Side-chain edits to a minibinder against a DUF4760 domain-containing protein

The starting design is a 90-residue minibinder that lays its first and third helices against a largely helical surface of the target, a DUF4760 domain-containing protein from Acidobacteriaceae. All structures and changes in binding described here are predicted, not measured.

Target sequence, possibly one domain of the protein: MKEVTTLAIQQAELIIRLYELRREPVMRLARTYVGGEFLPGSIDDLLATMGDPVHSAYVLQVFGYWDMVAAMVFQGALEENLVYACCSEMYFQFAKIKPYIAEFRTRNCLPELFANLEQLTEASAPGAARLQQMQNYIQVCQSAARQKKIK

Starting design: GRDFREFRRPFLRFLDNAEAALEALGPGNPGLLRRFRRLRRRLVRLLRRAARDPDTEDDLPWDIADYAMDQLFFFLFSALAQPAKRRRRR

Backbone model:
Amino acid sequence: MKEVTTLAIQQAELIIRLYELRREPVMRLARTYVGGEFLPGSIDDLLATMGDPVHSAYVLQVFGYWDMVAAMVFQGALEENLVYACCSEMYFQFAKIKPYIAEFRTRNCLPELFANLEQLTEASAPGAARLQQMQNYIQVCQSAARQKKIK
Amino acid sequence: GRDFREFRRPFLRFLDNAEAALEALGPGNPGLLRRFRRLRRRLVRLLRRAARDPDTEDDLPWDIADYAMDQLFFFLFSALAQPAKRRRRR
Repeated sequence: MKEVTTLAIQQAELIIRLYELRREPVMRLARTYVGGEFLPGSIDDLLATMGDPVHSAYVLQVFGYWDMVAAMVFQGALEENLVYACCSEMYFQFAKIKPYIAEFRTRNCLPELFANLEQLTEASAPGAARLQQMQNYIQVCQSAARQKKIK
Repeated sequence: GRDFREFRRPFLRFLDNAEAALEALGPGNPGLLRRFRRLRRRLVRLLRRAARDPDTEDDLPWDIADYAMDQLFFFLFSALAQPAKRRRRR
């Protein structure tokens, strides 16, 4: 009985620390870049971003952070339901690379890159549904951006 | 200061992309786009003031940045979750 209460407190403390990490100045810059400017429409777009030293650092910070969160879930340190309830941003940001990440891993010989994150976002029916909703939204964003960029 | 302005530029682009996507989705939900535009105006105003106010505490602009990010994600998640959660119970 008391072990369940202790574990719940430890998970709440970890969630709070994870929130504090997202509020660090460099992490805020990375998060807004990935949210606002990073919108790859092809594997070539993703490769180009990852070749740029400034933008690749932002991408790696955001997705490395969420991959670490996912690893903690699979190691038993966090409940998936808590991440699902508190961390909707994870699904939104991952939806931006989901279509390209398998090919990116192959081309760069990085077979485990963001693999925990991908696995977590697909692990439950509610999570997979949320990921699909975000992918649908991202596809609309990509279509709108292509129409503007051509001219 | 300068770092906050470097947050604000991409965030304004995030709002632009969201509005364009909601316009593309919105023939079926014009009220959603109107609510988003109202939210966008509030957030743009808050972020502009936070960027220019010389009396702003060191952390206040970043508290406003966190608020703006949370408001945008809450709006988008609510708007995009409609198929399963709308149940028609009004």

The binder's first helix runs from Thr32, Gly36 and Glu37 of the target to its Tyr137 and Val140. The third helix meets the target's Arg23 and Arg28 at one end and its Phe92, Met134 and Tyr137 at the other. Each round edits the best design so far, called the incumbent.

Round 1 changes binder Asp66 to Gln in the third helix, where the aspartate forms salt bridges with target Arg23 and Arg28. With this edit included, the binder is predicted to underperform the incumbent, and the edit is dropped. The variant cannot be placed reliably on the target, but a neutral amide is probably a poor substitute for a short, negatively charged side chain beside two arginines.

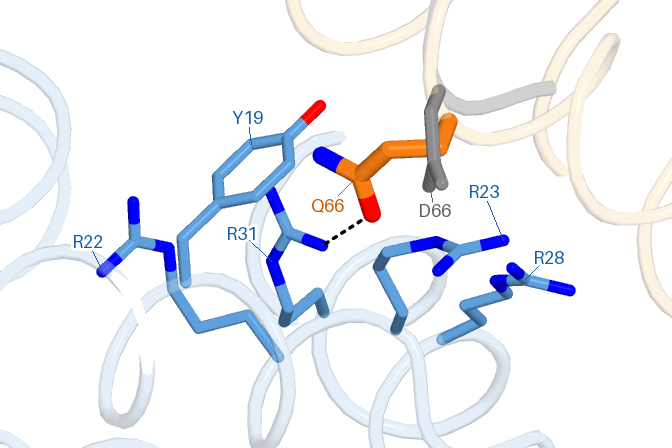
Binder Asp66 to Gln, with the old side chain in gray, the new one in orange, and target residues including Arg23 and Arg28 in blue. Dashes in these pictures mark polar contacts in a single prediction; a bond that most other predictions lack is treated as absent in the text.

Round 2 combines Phe4 to Tyr in the binder's first helix with Phe73 to Ala in its third. Phe4 has no consistent partner on the target, whereas Phe73 rests against target Glu89 and Phe92. The computed outcome is a large loss of binding, and neither edit is kept. No dependable model of the complex emerges. Removing an interface ring seems the likelier cause, although this round cannot separate the edits.

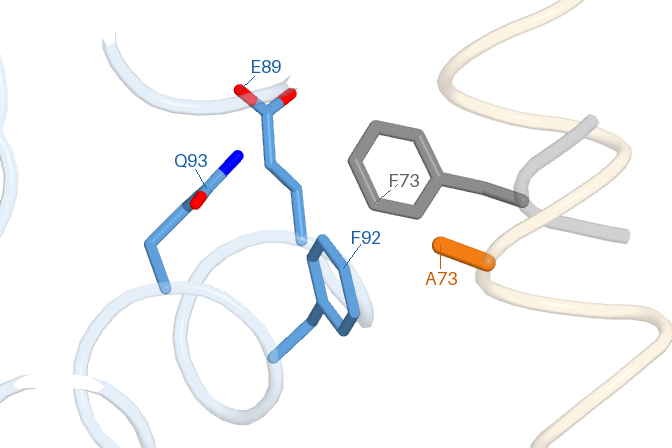
Binder Phe73 to Ala, with target Glu89, Phe92 and Gln93.

Round 3 changes Phe7 to Tyr and Pro10 to Gly in the binder's first helix. Both original residues lie against target Thr32, and the proline also meets target Glu37. The variant is predicted to bind more avidly than the incumbent, and both edits are carried forward. Tyr7 keeps the Thr32 contact and reaches target Arg28, while Gly10 only grazes target Thr32, Gly36 and Glu37. Elsewhere, binder Glu6 now contacts target Leu29 and hydrogen bonds to target Tyr58, and binder Asp70 hydrogen bonds to target Tyr19. Removing a rigid proline may let the helix settle differently, and a tyrosine ring is a good neighbour for arginine, but neither edit can be credited alone.

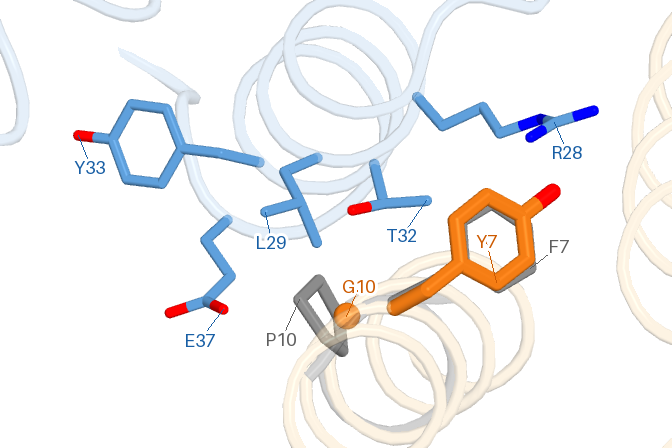
Binder Phe7 to Tyr and Pro10 to Gly, with target Arg28, Leu29, Thr32, Tyr33 and Glu37.

Round 4 changes binder Asp70 to Asn, at the third-helix position that hydrogen bonds to target Tyr19. The prediction judges the edit detrimental, so Asp70 stays. The asparagine makes only faint contact with Tyr19. Because the two side chains are nearly the same size, the likely explanation is that a carboxylate accepts a hydrogen bond from the tyrosine hydroxyl better than an amide does.

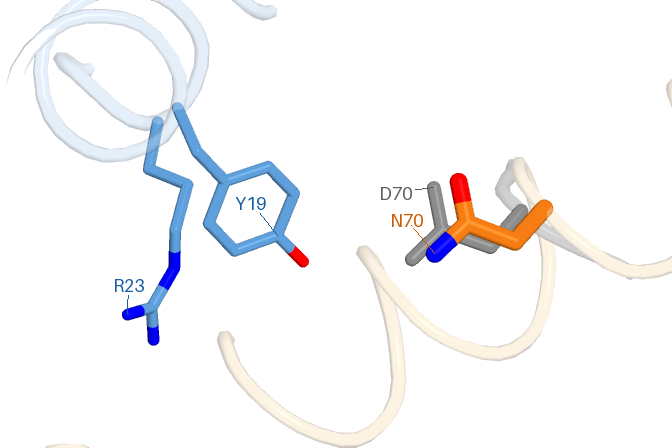
Binder Asp70 to Asn, with target Tyr19 and Arg23.

Round 5 pairs binder Phe14 to Val with Lys85 to Arg. Phe14, in the first helix, covers target Gly35, Gly36 and Phe92, while Lys85 sits in a loop with no lasting target contact. Relative to the incumbent, the pair is expected to make a poorer binder and is set aside. How this variant sits is uncertain. Valine may be too short to cover the surface that the glycines leave open, though the loop edit could also contribute.

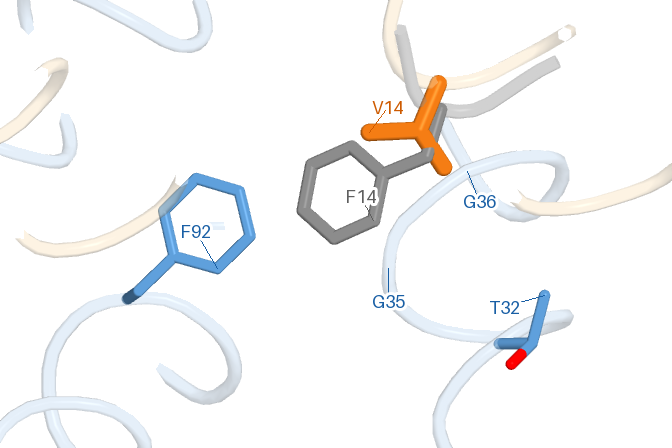
Binder Phe14 to Val, with target Thr32, Gly35, Gly36 and Phe92.

Round 6 changes binder Asn17 to Val and Phe77 to Arg. Asn17, in the first helix, hydrogen bonds to the backbone of target Gly36. Phe77, in the third, nestles among target Ser88, Glu89, Phe92, Arg130 and Met134. With both edits present, the binder is predicted to fall far short of the incumbent, which stands. There is no trustworthy bound structure to inspect. Valine cannot make a side-chain hydrogen bond, and arginine brings charge into a partly nonpolar site beside another arginine, so either edit could be responsible.

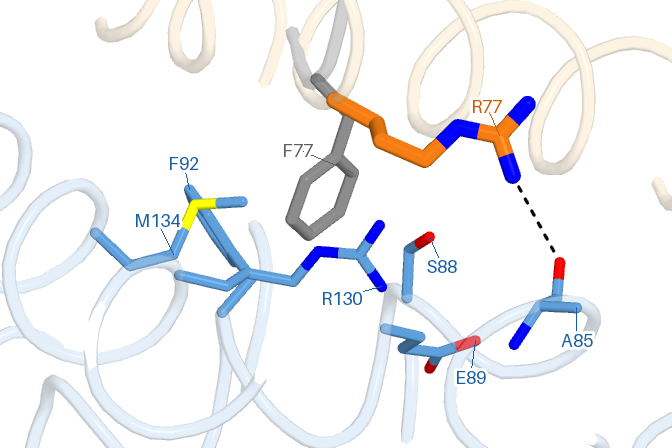
Binder Phe77 to Arg, with target Ser88, Glu89, Phe92, Arg130 and Met134.

Round 7 combines binder Glu6 to Arg with Asp66 to Glu. Glu6, in the first helix, touches target Leu29 and hydrogen bonds to target Tyr58, while Asp66 pairs with target Arg23 and Arg28. The modelled outcome for engagement of the target is a loss, and both edits are discarded. The new contacts cannot be established. Reversing the charge at position 6 may break its hydrogen bond, or the longer glutamate may misplace the charge at position 66.

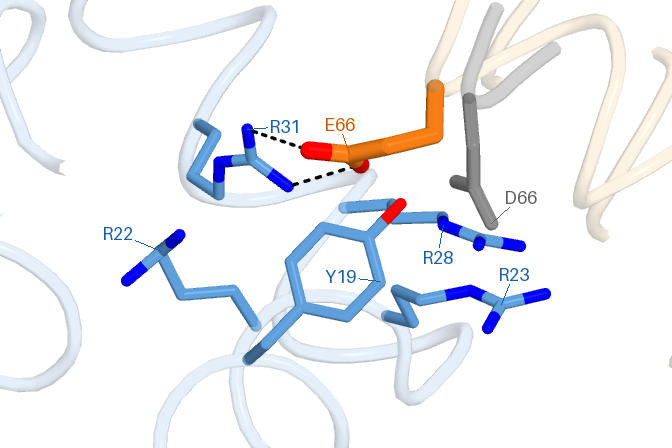
Binder Asp66 to Glu, with target Tyr19, Arg22, Arg23, Arg28 and Arg31.

Round 8 makes the binder edit Phe73 to Ala on its own, at the position that meets target Glu89 and Phe92. The variant is expected to bind far less avidly than the incumbent and is not kept. Its placement is again unresolved, but this time the large loss belongs to a single edit. A methyl group presumably cannot replace the contact between two aromatic rings.

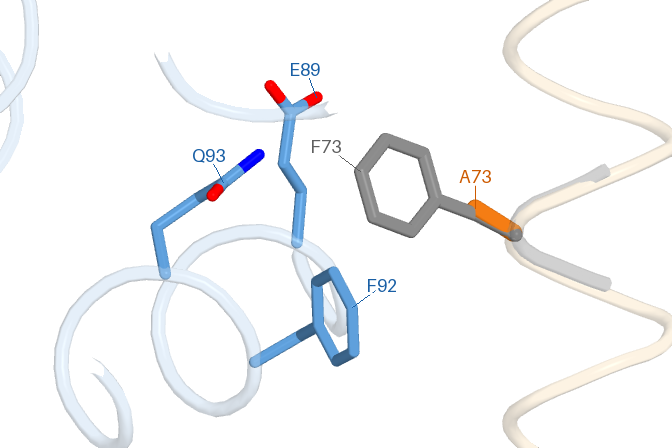
Binder Phe73 to Ala, beside target Glu89, Phe92 and Gln93.

Round 9 changes binder Phe73 to Arg, replacing the same ring next to target Glu89 and Phe92. The computed verdict is strongly detrimental, and Phe73 remains. Arginine could in principle pair with the glutamate, yet no convincing bound arrangement appears. Taken with the alanine result, this suggests that the site needs a broad nonpolar surface, which length and charge do not supply.

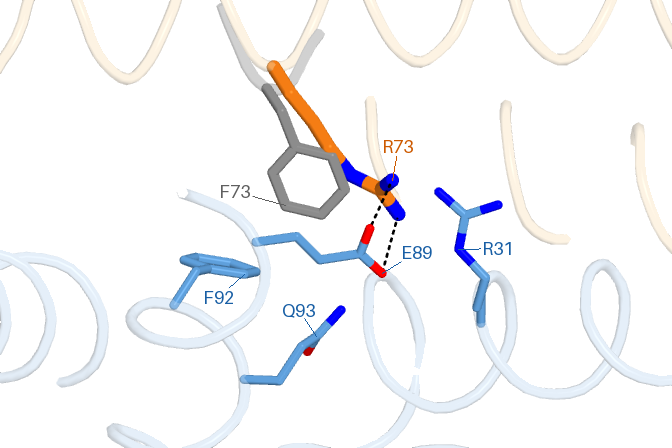
Binder Phe73 to Arg, with target Arg31, Glu89, Phe92 and Gln93.

Round 10 changes binder Ala24 to Val late in the first helix, where the alanine only brushes target Val140. Relative to the incumbent, the edit is predicted to make a far better binder, and it is carried forward. Val24 now sits firmly against Val140, while binder Phe77 loses its contact with target Arg130. The added methyl groups probably close a gap between nonpolar surfaces, and so shield more of them from water.

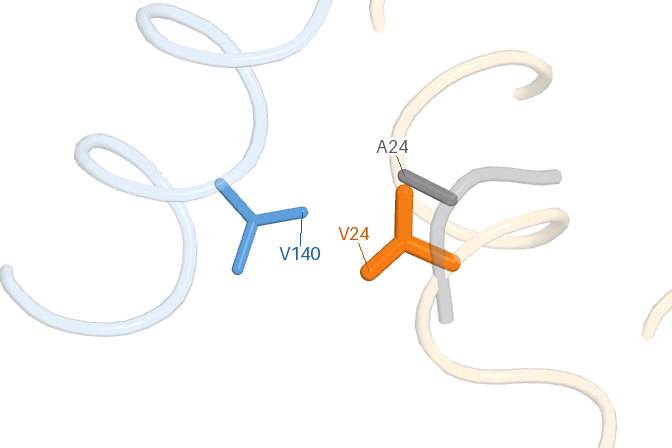
Binder Ala24 to Val, with target Val140.

Round 11 changes binder Tyr67 to Ala in the third helix, where the tyrosine has only marginal contact with target Arg23. As long as this edit is included, the binder is expected to perform far below the incumbent, so Tyr67 is retained. The alanine makes no persistent contact with the target. The contacts do not explain so large an effect, though the ring might help support the binder's own structure.

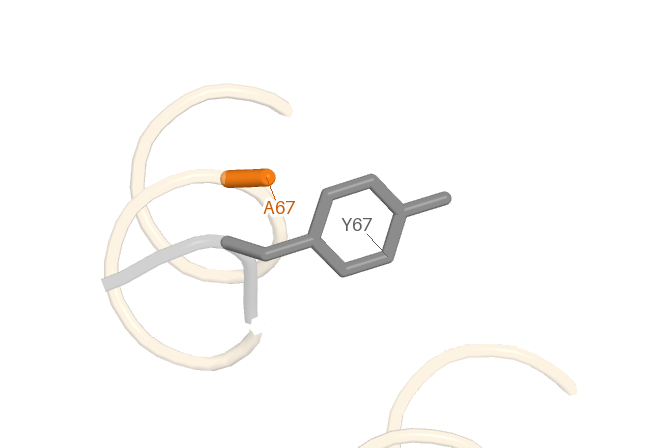
Binder Tyr67 to Ala, with no target residue near enough to be drawn.

Round 12 changes binder Trp62 to Leu in the third helix, where the tryptophan lies against target Arg28. The predicted outcome is a loss of binding, and the edit is dropped. Leucine scarcely reaches the arginine. Contacts also shift along the binder's first helix: Tyr7 and Phe11 lose backbone hydrogen bonds with target Thr32 and Phe14 leaves target Gly36, while binder Arg9, Asn17 and Ala18 gain contacts with target Glu37, Cys141 and Tyr137, respectively. The broad indole ring likely offers the arginine a face that an aliphatic side chain lacks.

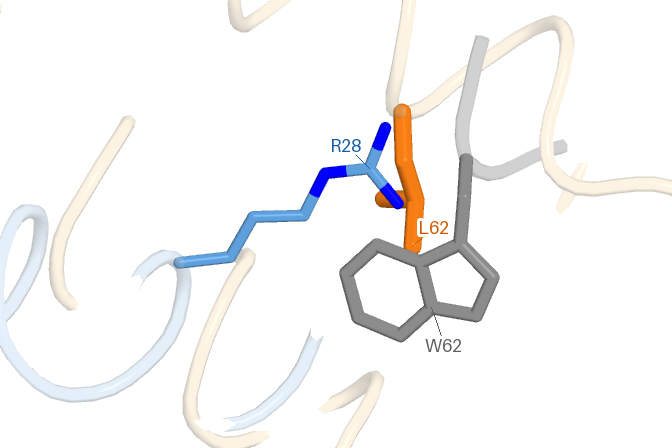
Binder Trp62 to Leu, with target Arg28.

Round 13 changes binder Trp62 to Thr, again at the contact with target Arg28. This variant is modelled as binding far less avidly than the incumbent, and Trp62 stays. Threonine hydrogen bonds to Arg28, and binder Asp63 gains a salt bridge with target Arg23, among other shifts, but the backbone hydrogen bonds with target Thr32 are lost once more. New polar contacts apparently do not make up for the large ring, which may also help hold the first helix in position.

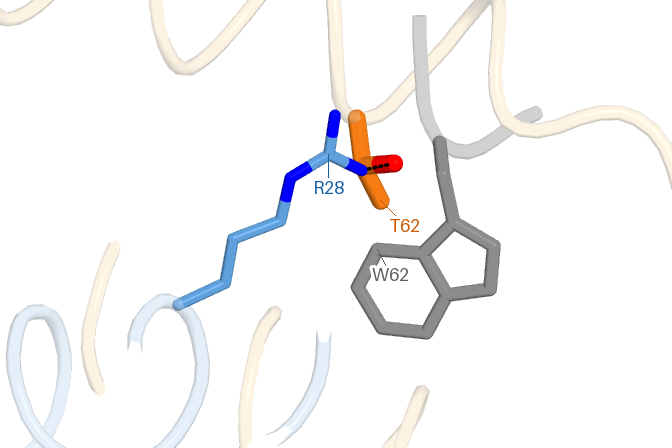
Binder Trp62 to Thr, with target Arg28.

Round 14 pairs binder Ala21 to Phe with Asp66 to Gly. Ala21, in the first helix, fits against target Tyr137 and Val140, and Asp66 bridges target Arg23 and Arg28. The prediction finds the pair strongly detrimental, and neither edit is adopted. The bound geometry is too uncertain to interpret. Phenylalanine may crowd a snug site, while glycine gives up the salt bridges and may loosen the helix, but their shares of the loss are unknown.

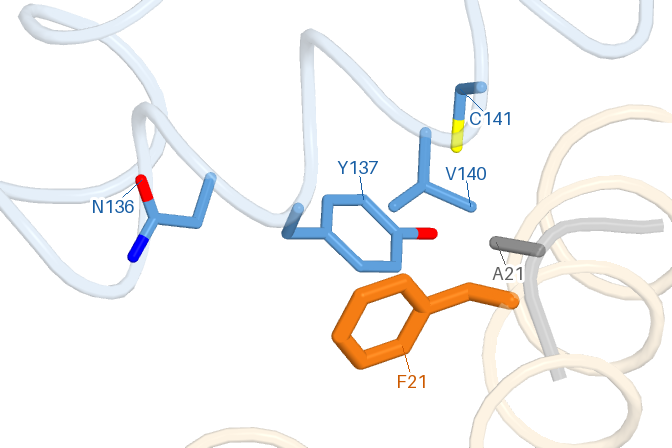
Binder Ala21 to Phe, with target Asn136, Tyr137, Val140 and Cys141.

Round 15 changes binder Phe77 to Trp in the third helix, where the phenylalanine now touches target Ser88, Glu89, Phe92 and Met134. Relative to the incumbent, the edit is predicted to make a better binder, and it is kept. On the target, the tryptophan retains Ser88 and Phe92, trades Glu89 and Met134 for Tyr84, Tyr91 and Arg130, and forms a backbone hydrogen bond with Arg130. Binder Leu76 also comes to rest against target Phe92. The larger ring probably fills this aromatic site more completely without adding charge.

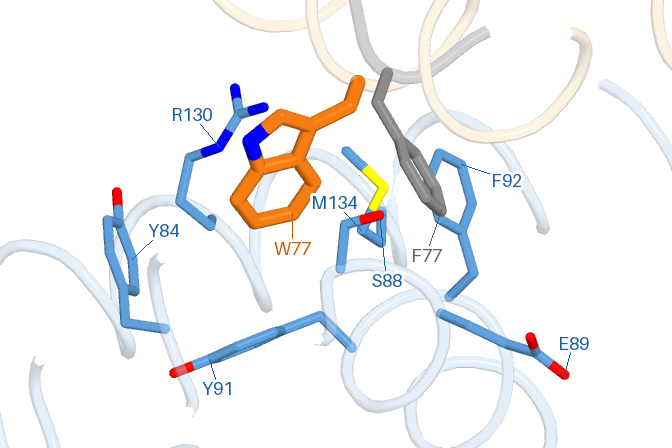
Binder Phe77 to Trp, with target residues including Tyr84, Ser88, Tyr91, Phe92 and Arg130.

The best design overall carries Phe7 to Tyr, Pro10 to Gly, Ala24 to Val and Phe77 to Trp. It is predicted to bind far better than the starting design, and its interface is modelled with confidence.

Final design: GRDFREYRRGFLRFLDNAEAALEVLGPGNPGLLRRFRRLRRRLVRLLRRAARDPDTEDDLPWDIADYAMDQLFFFLWSALAQPAKRRRRR

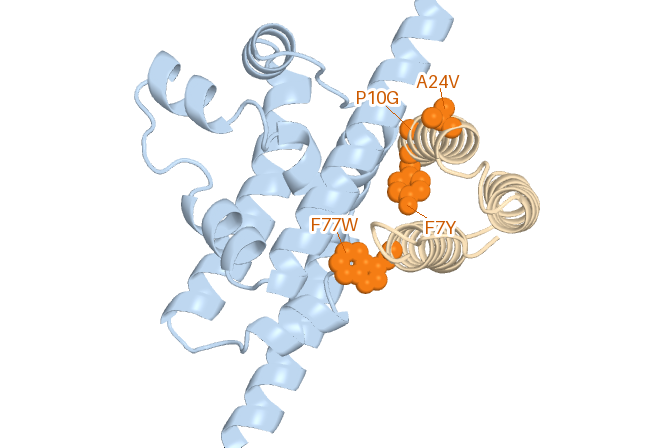
The whole final complex, with the target in pale blue, the binder in pale orange, and side chains that differ from the start as orange spheres.

Against this target, the predictions favor a third helix that combines aromatic and acidic side chains. Binder positions 73 and 77 call for large rings around target Phe92, with phenylalanine at 73 and tryptophan at 77 the best of those tried. Binder Trp62, Asp66 and Asp70 suit the patch formed by target Arg28, Arg23 and Tyr19, and binder Tyr67 is worth keeping despite its slight contact.

On the binder's first helix, the predictions favor valine over alanine at position 24, opposite target Val140, and Tyr7 with Gly10 as a pair. Keeping binder Glu6, Phe14, Asn17 and the small Ala21 seems prudent, although each is edited only alongside another position. The predictions argue against neutralizing the aspartates at 66 and 70, shrinking the aromatic side chains at 62, 67 and 73, and placing arginine next to target Phe92.